# Tuning an antibody against a Paenibacillus DUF2564 protein

The starting design is an antibody Fv that sits across a helical, glutamate-rich surface of its target, a DUF2564 family protein from Paenibacillus.

Target: MAEQNKVTQAVNSVETAHNAVAQAEEHPSDRMLEQAEQSLRHANASVGQAFNTGHTEAASRLNEQLEEDREVLE

Starting design: VH: QVQLQESGPGLVKPSETLSLTCTVSGGSLSIFYWSWIRQPPGKGLEWIGYISHNGRTAYNPSLKSRVTISVDTAKNQFSLNLNSVTAADTAVYYCARSGYNFDFFFPGSRYLDVWGQGTPVTVSS VL: DIVMTQSPLSLPVTPGEPASMSCRSSQSLLGLFSNNYLDWYLQKPGQSPQLLIYLASNRASGVSDRFSGSGSGTNFTLKISRVEAEDVGVYYCMQSRKKPYTFGPGTKVDIK

Co-folded model of the target and the binder:
């Protein structure tokens, strides 16, 4: 139950980062890019937490989504 | 200890398909990216591409129309097919493990921490 | 594509002395989280490459502390504090910042 919450937190964080990246792509500005980068940093930490608590397959799939969003900004 | 070993024919005729397999022992394919690299005789190294254990691929654009990398998790193997080969494809082919080392500090890193011994492939009539 | 260059291309060395070589990239290798996506490999004669340094400055497992990496952005250095005979070979840098991942041409280290 508590370990499932870490996967749910990671899923939510990755979706939040995806949305922030999409906003920065559509409306580029220094502020929007900074917000997207902060959301990516938070999502990276949440996916890392899911990995460290034994949810390695779920974390791997979420990390692949997160990599796609990082590549949009680069 | 994870070990990688390339296998396949060492001689391939022009216009045919080069097929290589990398067998992974001492570890599983999970959570890593698995790469192919080649080195023409007397020359430097060229990245061909990678595959994740989930089947996500990336290829060098110079080869993308001719290359396919695949994974067989039941056999703990991943493979390279390169179509329509020419003499320019003569090289030593290496398989390697790319770092999916999930760490807060190094997202998306692709350093090649374990290499196979390499297998020479000659394209000749 | 990011073009990687290395200097010198040939580096004669004397055992017991320090050695230094550089790697340069046509674009910054600094990523979103201040990581430098630059790795160093040694290919000893007749062998496959082996990882020495990852992400500019981290020694790979089992690599002697005689090896150190430094640099950021577009300019990187590999140093050997005391060269040993087993250090001969070709040293390659590789960038994994942007696809396609690309290697430098190598620095060939030989005993004088």
């Amino acid at each position: 139950m508590a370990e499932q919450n870490k996967v749910t937190q990671a899923v939510n964080s990755v979706e939040t980062a995806h949305n922030a990246v999409a906003q920065a792509e559509e409306h580029p500005s220094d502020r929007m890019l900074e917000q997207a980068e902060q959301s990516l940093r938070h999502a990276n930490a949440s996916v890392g937490q899911a990995f460290n608590t034994g949810h390695t397959e779920a974390a791997s799939r979420l990390n692949e989504q997160l990599e796609e969003d990082r590549e949009v900004l680069e | 200890q994870v070990q990688l070993q390339e296998s396949g024919p060492g001689l391939v005729k022009p216009s045919e398909t080069l097929s290589l397999t990398c067998t992974v022992s001492g570890g599983s394919l999970s959570i890593f990216y698995w790469s192919w690299i080649r080195q023409p005789p007397g020359k430097g190294l060229e990245w061909i591409g990678y595959i994740s254990h989930n089947g996500r691929t990336a290829y060098n654009p110079s080869l993308k129309s001719r290359v396919t990398i695949s994974v067989d998790t039941a056999k703990n193997q991943f493979s390279l097919n390169l179509n329509s080969v020419t003499a320019a494809d003569t090289a030593v082919y290496y398989c390697a493990r790319s770092g999916y080392n999930f760490d807060f500090f190094f997202p998306g890193s692709r350093y090649l921490d374990v290499w196979g011994q390499g297998t020479p492939v000659t394209v000749s009539s | 594509d990011i073009v990687m260059t290395q200097s010198p291309l040939s580096l004669p060395v004397t055992p017991g002395e320090p050695a230094s070589m550089s790697c340069r990239s046509s674009q910054s290798l600094l990523g979103l989280f201040s990581n430098n996506y630059l790795d160093w490999y040694l290919q000893k004669p007749g062998q496959s490459p082996q990882l020495l340094i990852y992400l500019a400055s981290n020694r790979a497992s089992g690599v002697s502390d005689r090896f150190s990496g430094s640099g950021s952005g577009t300019n990187f250095t590999l140093k050997i504090s005391r060269v040993e005979a087993e250090d001969v070979g070709v040293y390659y840098c590789m960038q994994s910042r942007k696809k396609p991942y690309t290697f430098g041409p190598g620095t060939k280290v030989d005993i004088k």

All structures and binding effects here are computed from a model's judgment of the interface, not measured. Numbering runs sequentially along each chain. HC and LC mark the antibody's heavy and light chains, and unmarked residues belong to the target.

HC I31 and HC F102 rest against F51, while LC L32 and LC F33 cover a patch around E37 and L40. HC S52 and HC N54 hydrogen-bond to E64. Salt bridges join HC R110 to E67, HC R56 and LC K99 to E71, and LC R97 to E74.

Each round alters the template, meaning the best design so far.

## Round 1

What do HC S30->T and HC N54->E do together? Predicted affinity increases, and both enter the template. In CDR-H1, the serine has no steady contact, whereas threonine lies against T56 and S60. In CDR-H2, asparagine's hydrogen bonds to S60 and E64 give way to glutamate packing against R61 and E64. The added packing may help, but neither change can be credited alone.

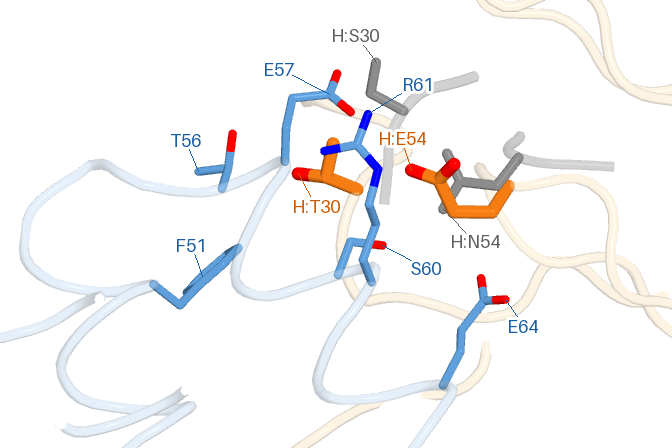
HC S30->T and HC N54->E, with old side chains gray, new ones orange, and target residues including T56, S60, R61 and E64 blue. The close-ups each come from a single predicted structure, whose polar contacts are dashed; the text counts only contacts that most of the models share.

## Round 2

How does HC S52->D fare? Predicted affinity decreases sharply, so the template stands. The serine hydrogen-bonds to E64, and the variant cannot be placed reliably on the target. A plausible cause is that aspartate replaces a hydrogen-bond donor with a charge that repels E64.

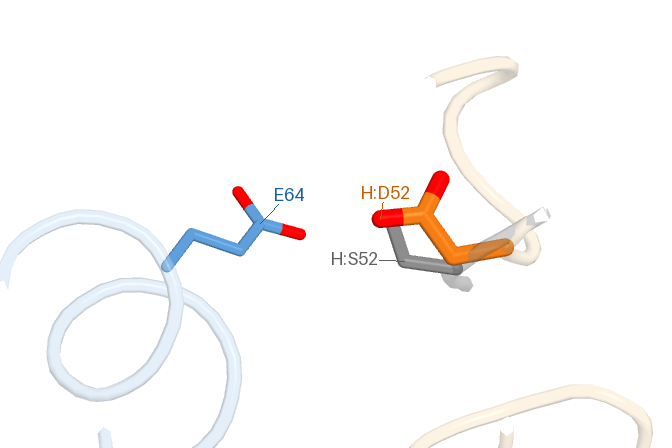
HC S52->D beside target E64.

## Round 3

What follows from HC F104->Y, which adds a hydroxyl in CDR-H3? Predicted affinity increases, and the tyrosine is kept. Neither ring holds a steady target contact in this comparison, so the contacts do not explain the gain.

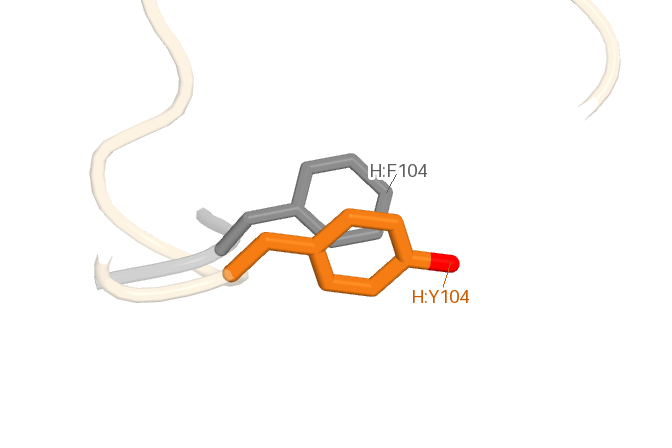
HC F104->Y, with no target residue near enough to show.

## Round 4

What happens with HC Y100->N and LC L32->G? There is a large decrease in predicted affinity, and both are dropped. The tyrosine hydrogen-bonds to N44 and N63, but the shorter asparagine reaches only N63. The CDR-L1 leucine nestles among E37, R70, L73 and E74, while glycine merely grazes E37. Either loss could matter, and a salt bridge gained between LC R97 and E74 does not compensate.

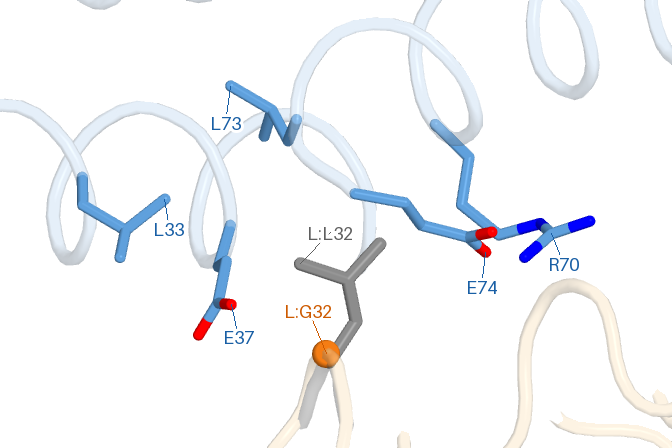
LC L32->G among target E37, R70, L73 and E74.

## Round 5

Where do HC S52->K and LC K99->Y lead? Predicted affinity decreases, and neither is kept. The new lysine turns serine's hydrogen bond with E64 into a salt bridge. However, the tyrosine finds no steady partner, and E71 loses its bridges to both LC K99 and HC R56. Those losses may outweigh the new pairing.

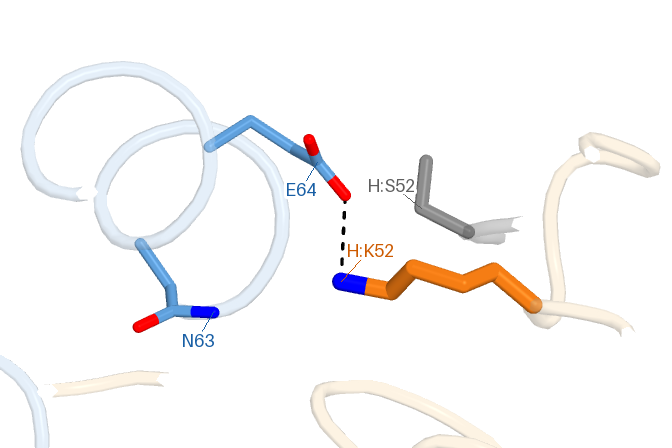
HC S52->K near target N63 and E64.

## Round 6

What is the effect of HC F105->H with LC L32->E? The pair decreases predicted affinity steeply and is discarded. Either ring at HC 105 only brushes R41. At LC 32, leucine's broad packing shrinks to contact with E74 alone, placing two negative charges together. That makes the glutamate the likelier cause, though it is not tested separately.

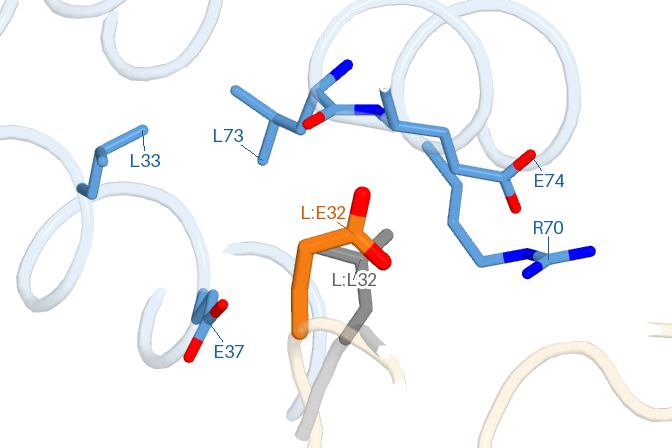
LC L32->E with target E37, R70, L73 and E74.

## Round 7

How does the design respond to HC P107->Q and HC R110->Y? Predicted affinity decreases greatly, leaving the template as it is. Glutamine keeps proline's contact with N44 and adds R70. Tyrosine offers E67 a hydrogen bond in place of arginine's salt bridge, and HC F102 loses touch with V47. The cost may come from the missing charge, a less rigid loop, or both.

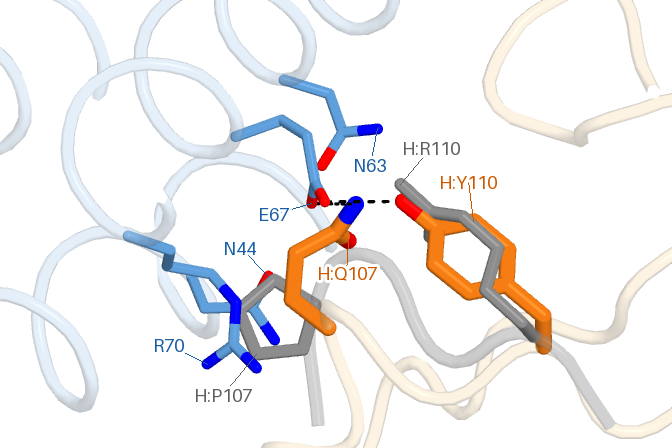
HC P107->Q and HC R110->Y near target N44, N63, E67 and R70.

## Round 8

What about HC E54->K with LC F33->N? A large decrease in predicted affinity rules the pair out. In the template, the glutamate hydrogen-bonds to S60 and the phenylalanine lies across E37, L40 and R41. Lysine might seem a natural neighbor for E64, but the variant has no dependable modelled position, so its contacts cannot be read.

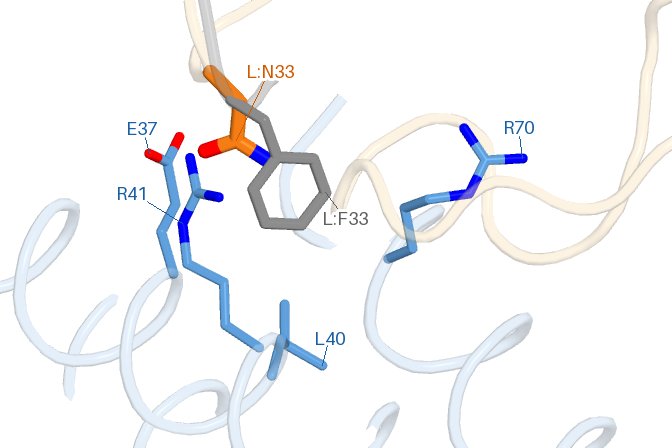
LC F33->N, overlaid on the template's pose, with target E37, L40, R41 and R70.

## Round 9

What does HC F106->N do alone? It decreases predicted affinity and is not adopted. Phenylalanine skims N44, and asparagine skims R41. Elsewhere, HC E54 loses its packing against S60 and neighbors E57 instead of E64. These modest shifts offer no clear explanation.

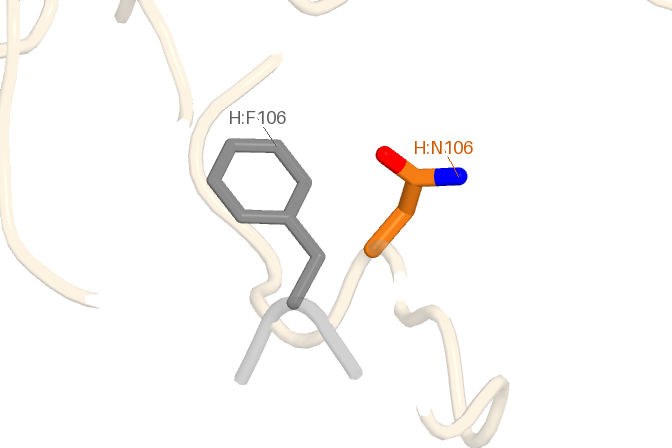
HC F106->N, with no target residue within drawing distance.

## Round 10

How do HC Y100->E and HC G108->E play out? Predicted affinity decreases, and the template holds. Glutamate at HC 100 loses tyrosine's bonds to N44 and N63. At HC 108, where glycine hardly meets the target, glutamate forms a salt bridge with R70 but also approaches E67 and E74. This acidic neighborhood probably disfavors more negative charge.

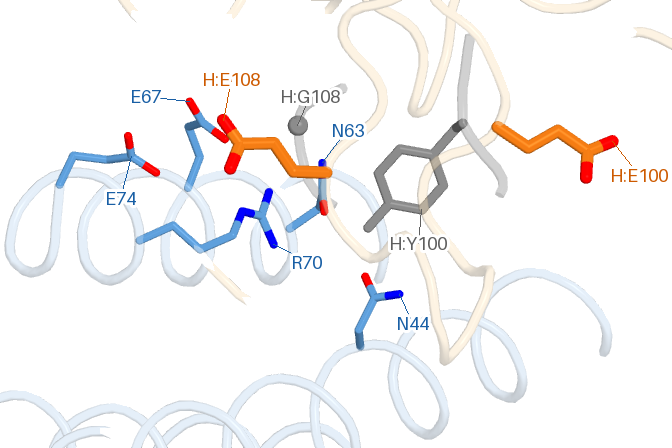
HC Y100->E and HC G108->E with target N44, N63, E67, R70 and E74.

## Round 11

What comes of pairing HC Y100->K with HC F106->N? Predicted affinity increases, and both join the template. Lysine preserves tyrosine's hydrogen bonds to N44 and N63 and adds a salt bridge to E67. HC S109 also gains a hydrogen bond to E67, and HC R56 a bridge to E64.

The asparagine again swaps a glancing contact with N44 for one with R41. Since this variant differs from that of round 9 only at HC 100, the lysine appears responsible, probably because it combines reach with a complementary charge.

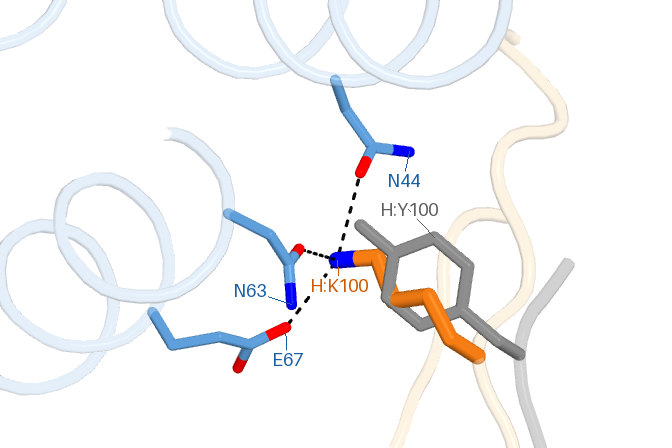
HC Y100->K among target N44, N63 and E67.

## Round 12

What results from HC Y33->G and HC R56->N? Predicted affinity decreases sharply, and both are set aside. In the template, the tyrosine leans on E67 while the arginine forms salt bridges with E64 and E68. No trustworthy pose emerges for the variant, plausibly because the smaller, neutral replacements cannot supply those contacts.

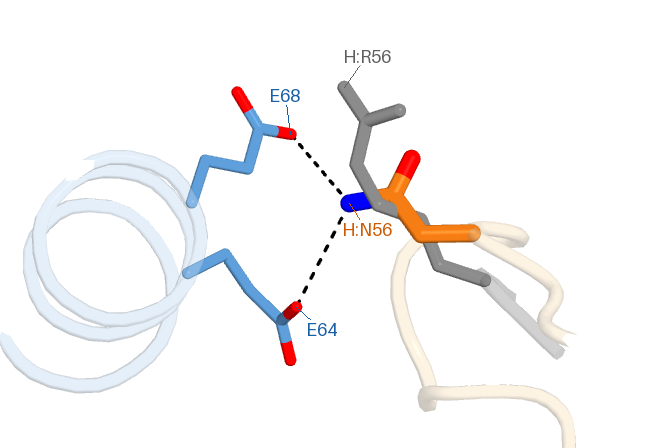
HC R56->N near target E64 and E68.

## Round 13

What if HC E54->N and HC N106->F restore two starting residues? The decrease in predicted affinity is large, so neither is carried forward. Asparagine at HC 54 hydrogen-bonds to E64, whereas glutamate bonds to S60, and phenylalanine loses the faint contact with R41. New hydrogen bonds appear elsewhere, but HC T30 leaves T56 and S60, and HC I31 leaves F51. Looser CDR-H1 packing may explain the result.

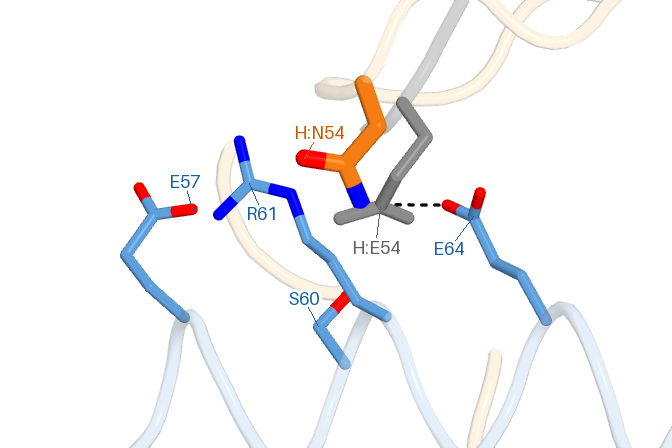
HC E54->N with target E57, S60, R61 and E64.

## Round 14

How does HC E54->Q, similar in size but uncharged, compare? Predicted affinity decreases steeply, and glutamate stays. Glutamine retains contact with R61 but loses S60 and E64, and CDR-H1 again sheds packing. Despite lying near E57 and E64, glutamate seems to suit this spot, perhaps because its bond to S60 helps seat the neighboring loop.

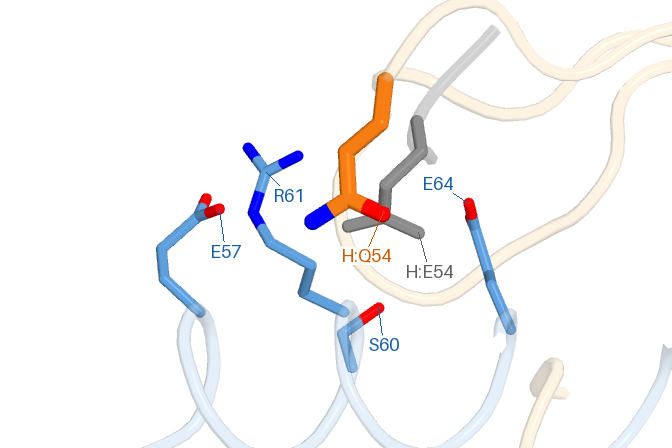
HC E54->Q with target E57, S60, R61 and E64.

## Round 15

What do HC K100->S and HC N106->Y bring? They decrease predicted affinity greatly and are not kept. Serine makes none of lysine's contacts with N44, N63 and E67, and tyrosine loses asparagine's light touch on R41. The contacts point toward the missing lysine, although the two changes are not separated.

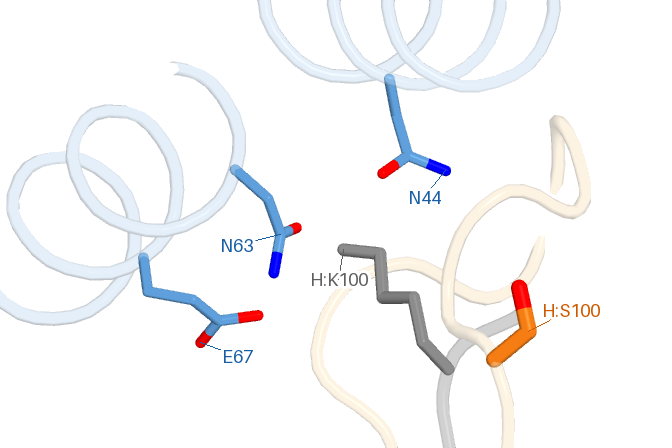
HC K100->S near target N44, N63 and E67.

## The best design

The design from round 11 is best overall, with a large increase in predicted affinity over the start. It carries HC S30->T, HC N54->E, HC Y100->K, HC F104->Y and HC F106->N.

Final design: VH: QVQLQESGPGLVKPSETLSLTCTVSGGSLTIFYWSWIRQPPGKGLEWIGYISHEGRTAYNPSLKSRVTISVDTAKNQFSLNLNSVTAADTAVYYCARSGKNFDYFNPGSRYLDVWGQGTPVTVSS VL: DIVMTQSPLSLPVTPGEPASMSCRSSQSLLGLFSNNYLDWYLQKPGQSPQLLIYLASNRASGVSDRFSGSGSGTNFTLKISRVEAEDVGVYYCMQSRKKPYTFGPGTKVDIK

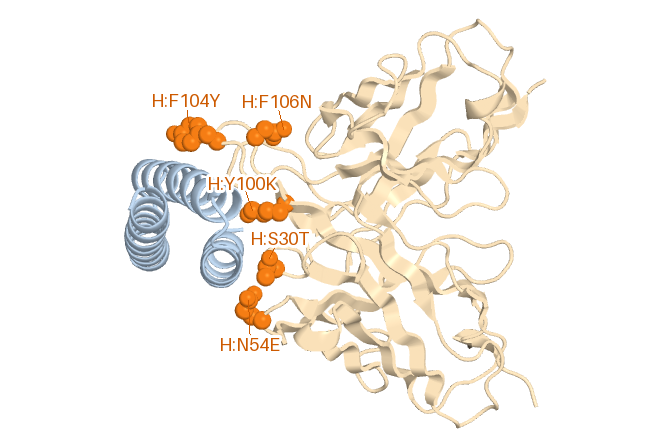
The final complex, with the target pale blue, the antibody pale orange, and side chains that differ from the start as orange spheres.

## What this target wants

The predictions favor long, positive side chains facing E64, E67, E68 and E71, supplied by HC R56, HC K100, HC R110 and LC K99. At HC 100, they favor enough reach to link N44 and N63 as well.

Around these charges, the favored design packs HC T30 against T56 and S60, HC I31 against F51, HC Y33 against E67, and HC F102 against V47 and G48. HC Y104 ends up touching R41 and H42, while bulky, nonpolar LC L32 and LC F33 cover the patch around E37.

The predictions argue against shrinking the large contact residues or putting acids at HC 52, HC 100, HC 108 or LC 32, though most of that evidence comes from paired changes. Charge alone is an incomplete guide: they prefer a small, neutral serine at HC 52 and, even between two target acids, glutamate at HC 54.